Researcher: The target is a winged helix family transcriptional regulator from Enterobacterales.

Target sequence: MSYGGYMDNKLHGFLIGSDIQVDINNKRLIRVSSGNSDKILNFSAVVLKDIVMKLLIYILTNARDDVVSKEEILKNVWDDNNLSSSNQRLWQVVNELKEKLSLIGISPDFIVNQRGKGYKVNHSYITPLYYKESNYV

Starting binder: NELEQLRKEIRPLKHALEIVAQVLKDNPDLIFKARVEIFPDFAKVTVYFAGGGIEIIYVDEKGNQKRFKN

Predicted structure:
Amino acid sequence: MSYGGYMDNKLHGFLIGSDIQVDINNKRLIRVSSGNSDKILNFSAVVLKDIVMKLLIYILTNARDDVVSKEEILKNVWDDNNLSSSNQRLWQVVNELKEKLSLIGISPDFIVNQRGKGYKVNHSYITPLYYKESNYV
Amino acid sequence: NELEQLRKEIRPLKHALEIVAQVLKDNPDLIFKARVEIFPDFAKVTVYFAGGGIEIIYVDEKGNQKRFKN
């Protein structure tokens, strides 16, 4: 992967709403909220398998405004990464992703299967997070 | 000396966040919940495991820990 042309645009993760972070490098979802005092922090965290995180990244990147087809997902998440793909495998990974999202407090309706078309995100506050990795700082 | 006092007050929080990060690393297939309570010279981390287990960890500004399991 070329690093020079992509350093300032390297995707670090996503913010979903105001309190849930998708942390790509550590393959986890983290929710941080205040308790009933400014001296109390509540954490909820769930770790995702590689394939589940790859699926999430693809959907959050490409399915916010548009539906992405099952074929596009299979190609970009499995085939282009030299992984065996099938509709059954996709379905299993989508279900695992929905379960993990539910555990961190995101509704199963966050990912919508539009029958005959593919998948879409049902949420208006998804913010990509980038960091500057380059420079001989 | 206000700066040094502020540093002492922040250090237990830093250590508590490191504890939470380590719990996440040690439990890759498990949801966990953690509660961090901040006091002037220590923090209390309560970790709730999916199986119902609870671990309470007190950490001071130097990073010394006392752990209690239930």

Modeller: All structures and outcomes here come from computation, not from experiment.

Researcher: What do F32V and V36E, both in the binder's first strand, do to the starting design?

Modeller: It ranks far lower. Originally, F32 and V36 form backbone hydrogen bonds with target A45 and L41, and rest against target A45 and F43, respectively. The variant has no reliable placement on the target. A smaller side chain at 32 or a charge beside an aromatic ring could each be responsible. The starting design remains the template.

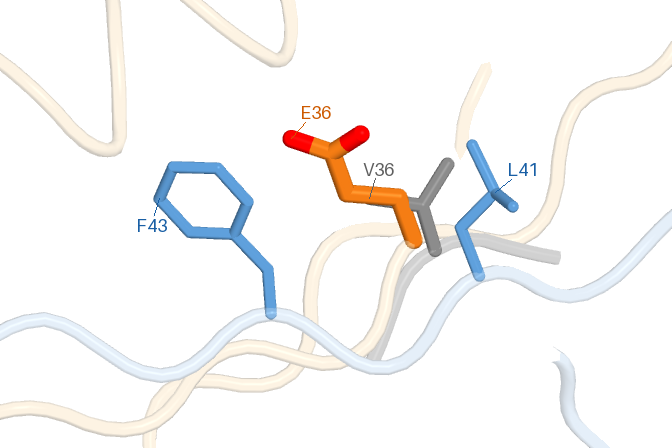
Binder edit V36E, with the old side chain gray, the new one orange, and target L41 and F43 blue. Here and below, any dashes link polar atoms that lie close in one sampled model; the text goes by what most predictions agree on, which may be fewer bonds.

Researcher: What about A34V with V36I, in the same strand?

Modeller: That also ranks far lower. In the template, the backbones of A34 and V36 pair with target F43 and L41. Both edits add bulk, which might crowd this pairing, but the variant's position is too uncertain to tell.

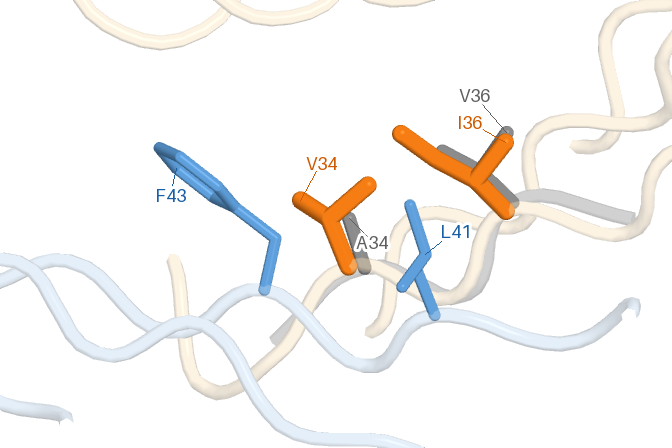
Binder edits A34V and V36I with target L41 and F43.

Researcher: And A34W together with R35I?

Modeller: The pair ranks far lower, with no dependable docking. Tryptophan may not fit where A34 meets the backbone of target F43. However, the arginine that lies against target I40 is replaced too, so the effects can't be separated.

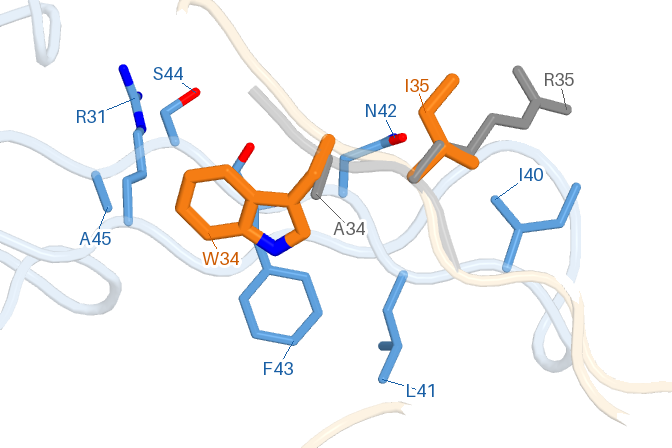
Binder edits A34W and R35I laid onto the template's pose, with target R31 and I40 through A45.

Researcher: How does F32Y with A34L fare?

Modeller: It ranks lower. The original residues hydrogen-bond to the backbone of target A45 and F43, while the new contacts are unresolved. Tyrosine adds a polar hydroxyl and leucine adds volume, and either might disturb the paired strands.

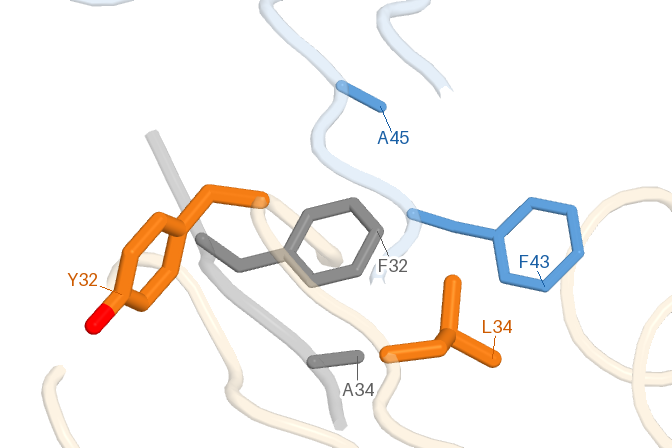
Binder edits F32Y and A34L with target F43 and A45.

Researcher: Suppose A21Y in the first helix is combined with I38D in the strand.

Modeller: That design ranks lower and finds no clear position. In the template, A21 only grazes target R28, whereas I38 pairs with the backbone of target K39 and leans against that residue. Aspartate might seem suited to a lysine, but it loses nonpolar surface and generally favors strands less than isoleucine does. The large tyrosine could also contribute.

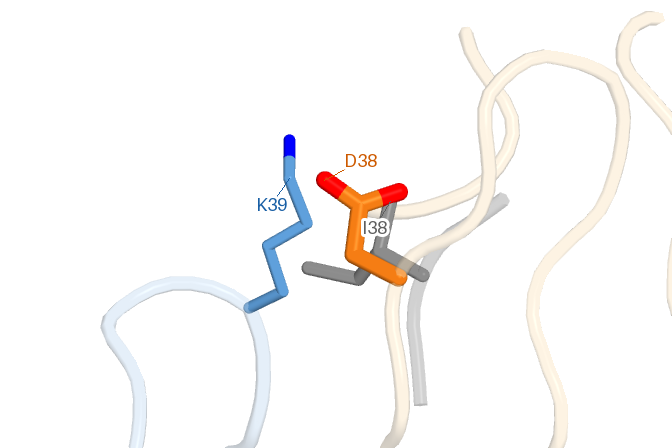
Binder edit I38D with target K39.

Researcher: What happens with A21I and A34K?

Modeller: They rank far lower. Both alanines, one near target R28 and the other paired with target F43, give way to larger residues. A long, charged lysine plausibly fits poorly by that ring, though there is no trustworthy complex to confirm it.

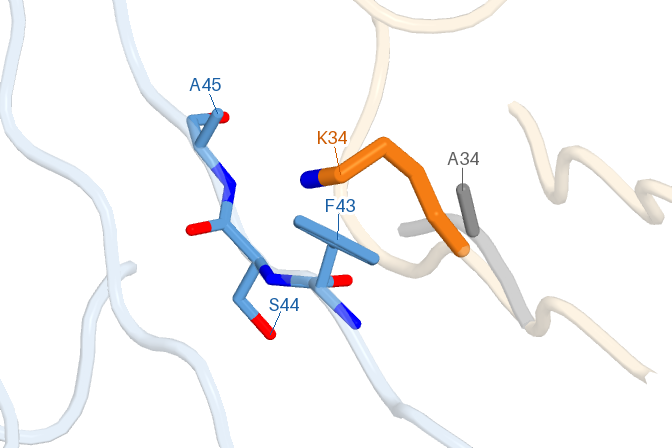
Binder edit A34K laid onto the template's pose, with target F43, S44 and A45.

Researcher: And I31Y, in the loop before the strand, with A34W?

Modeller: This ranks far lower too. I31 originally touches target L103, and where the tyrosine would sit is unclear. Both trials containing A34W fall steeply, which casts suspicion on the tryptophan opposite target F43 without isolating it.

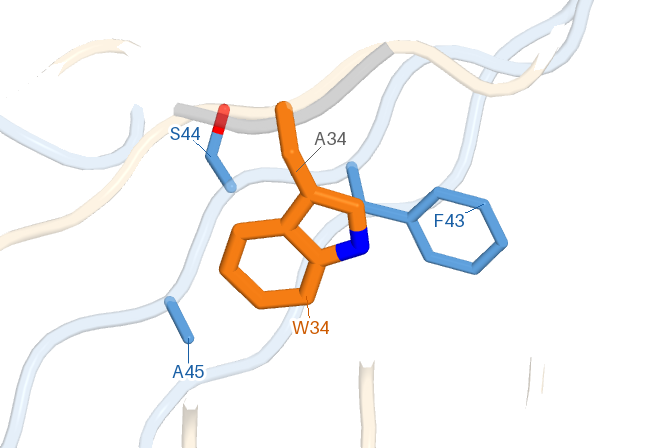
Binder edit A34W with target F43, S44 and A45.

Researcher: What comes of the strand edits R35E and I38A?

Modeller: The variant ranks lower, and its placement is uncertain. R35 and I38 lie against target I40 and K39 in the template. Shortening both side chains may remove useful contact surface, and the charge at 35 is reversed as well.

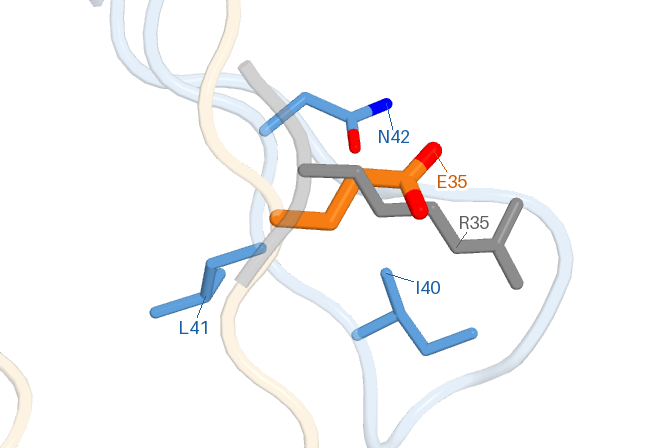
Binder edit R35E with target I40, L41 and N42.

Researcher: How about L13D in the helix and E37R in the strand?

Modeller: Together they rank lower. L13 only brushes target L41, and E37 skims target K39 and I40. With no reliable new arrangement, those light contacts explain little, although aspartate could destabilize the helix.

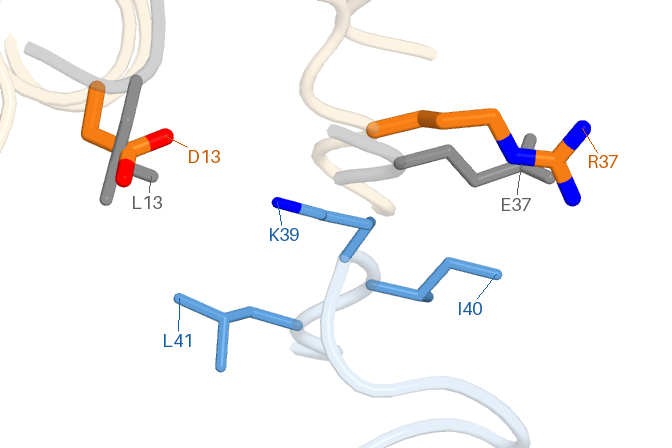
Binder edits L13D and E37R with target K39, I40 and L41.

Researcher: What does the helix edit L17Y do alone?

Modeller: It ranks lower. L17 nestles against target F43, and with tyrosine the binder has no well-defined position. The site probably suits an aliphatic side chain better than a larger, rigid ring with a polar tip.

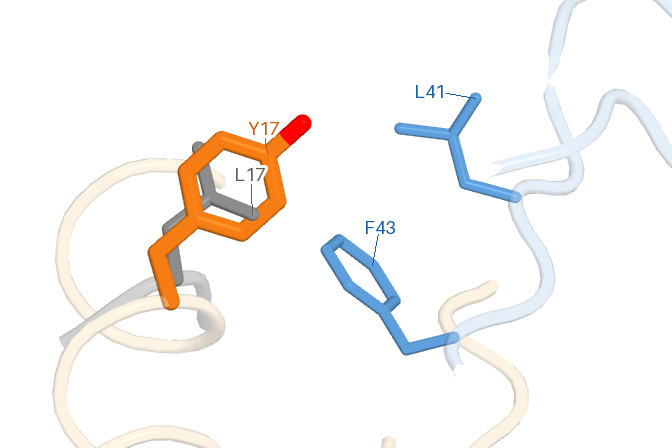
Binder edit L17Y with target L41 and F43.

Researcher: And A34L with E37W, back in the strand?

Modeller: That ranks lower, again without a dependable complex. E37 has only marginal contact with target K39 and I40, while A34 pairs directly with target F43. Crowding at 34 would fit the earlier trials, but tryptophan may carry its own cost. The template is still the starting design.

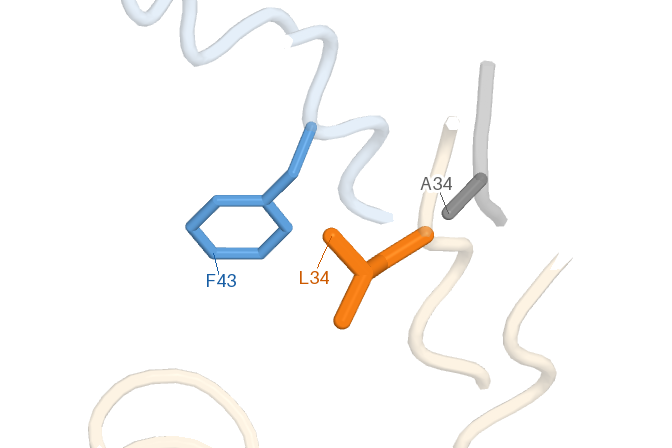
Binder edit A34L with target F43.

Researcher: What is the effect of P12Q in the first helix?

Modeller: It ranks higher and becomes the template. Neither proline nor glutamine makes a lasting contact with the target here, but binder R35 gains a hydrogen bond to target N42. Proline lacks the amide hydrogen that helices use for backbone bonding, so glutamine may help indirectly by making the helix more regular.

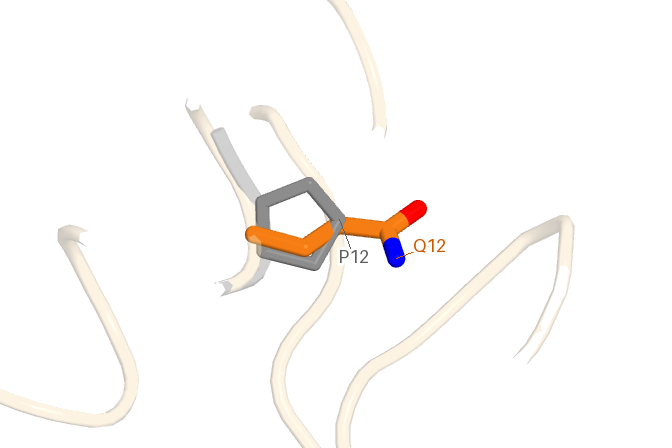
Binder edit P12Q, with the old binder laid onto the new pose and no target residue near enough to draw.

Researcher: On that template, how does the loop edit D29E do?

Modeller: It ranks about the same and is not kept. Aspartate and glutamate both just brush target V47, so lengthening the side chain while keeping its charge appears to matter little.

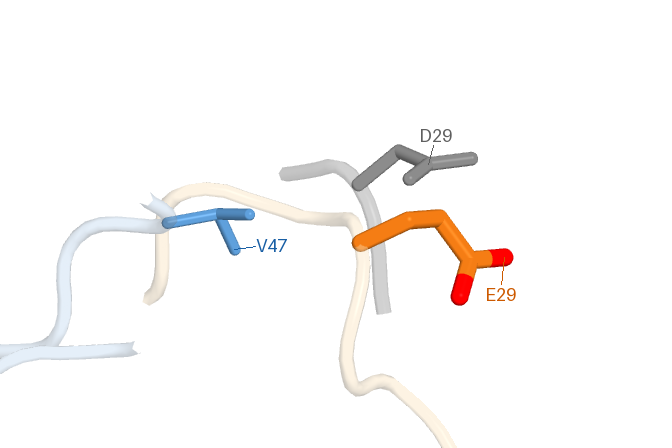
Binder edit D29E with target V47.

Researcher: What about L17Q in the helix?

Modeller: The design ranks lower. Leucine sits snugly against target F43, whereas glutamine hardly reaches it, and binder L24 loses its backbone hydrogen bond to target R28. Taken with L17Y, this suggests that position 17 needs both nonpolar character and a suitable shape. Leucine stays.

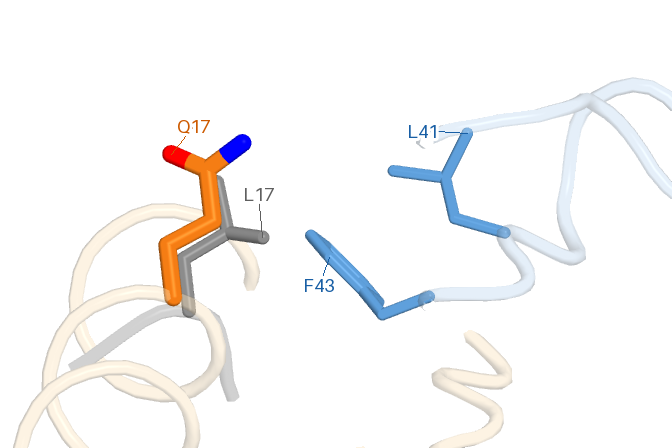
Binder edit L17Q with target L41 and F43.

Researcher: And the loop edits D29N and I31N together?

Modeller: They rank far higher, and both join the template. Before these edits, I31 rests against target V46 in the P12Q design. N31 keeps that contact and adds a hydrogen bond to the backbone of target V47, something an amide side chain can offer and a hydrocarbon cannot. Position 29 loses its charge but still only grazes target V47. Elsewhere, binder L24 gains contact with target I30, and the bond from binder R35 to target N42 disappears. The new bond at 31 is a plausible cause, but neither edit is tested alone.

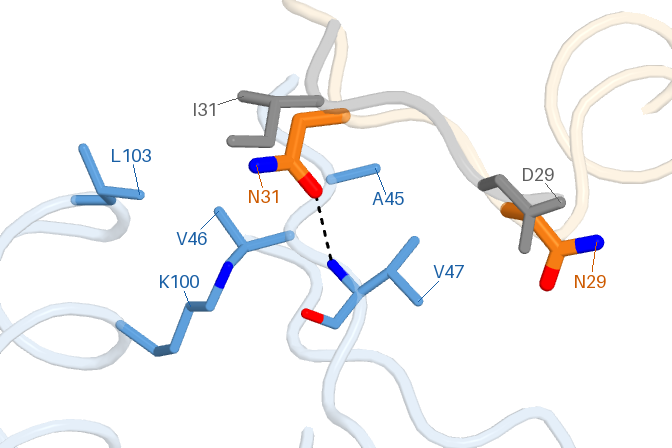
Binder edits D29N and I31N with target A45, V46, V47, K100 and L103.

Researcher: What follows from L30T in the loop and V36I in the strand?

Modeller: The ranking is essentially unchanged, so neither is carried forward. L30 lightly touches target V47, and threonine adds only a faint contact with target A45. Like valine, I36 pairs with the backbone of target L41 and lies against target F43. This tolerance points to A34V as the likelier problem in the earlier trial with V36I, although the template differs.

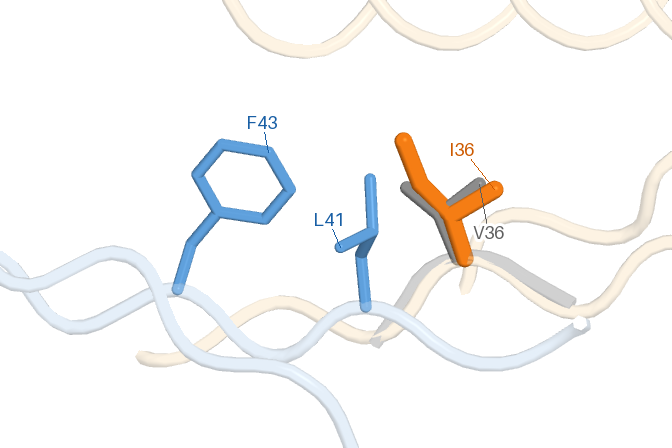
Binder edit V36I with target L41 and F43.

Researcher: Which design is best overall?

Modeller: The one carrying P12Q, D29N and I31N. It ranks far higher than the start, and its interface is predicted with confidence.

Final sequence: NELEQLRKEIRQLKHALEIVAQVLKDNPNLNFKARVEIFPDFAKVTVYFAGGGIEIIYVDEKGNQKRFKN

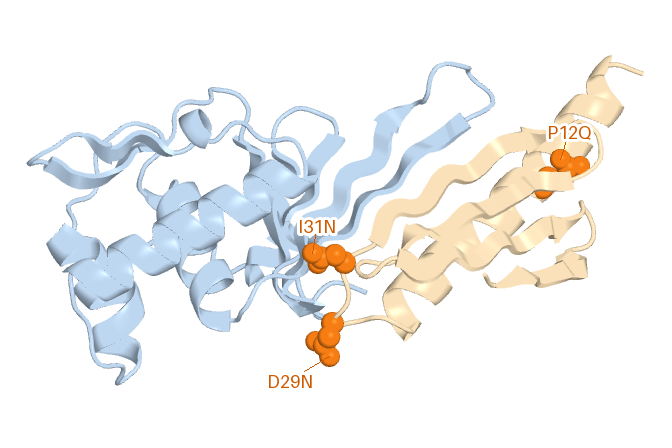
The whole final complex, with the target pale blue, the binder pale orange and the side chains that differ from the start as orange spheres.

Researcher: So what does this target want from a binder?

Modeller: The predictions favor a strand that pairs with the target's own, with binder F32, A34, V36 and I38 making backbone hydrogen bonds to target A45, F43, L41 and K39, respectively. Nonpolar side chains suit those binder positions, with a small one at 34 and valine or isoleucine at 36. Between them, binder K33 and R35 lie against target S44 and I40.

Target F43 is the hydrophobic center, contacted by binder L17, V20, A34 and V36. From the helix, binder L24 also meets target R28 and I30, and binder E9 forms a salt bridge with target K39. The predictions further favor glutamine over proline at binder position 12, and the asparagine pair at 29 and 31, with N31 reaching the backbone of target V47.

They argue against tyrosine or glutamine at binder position 17. Enlarging A34, putting an acid at 36 or 38, and shrinking F32 or I38 also look unfavorable, though that evidence comes only from paired edits.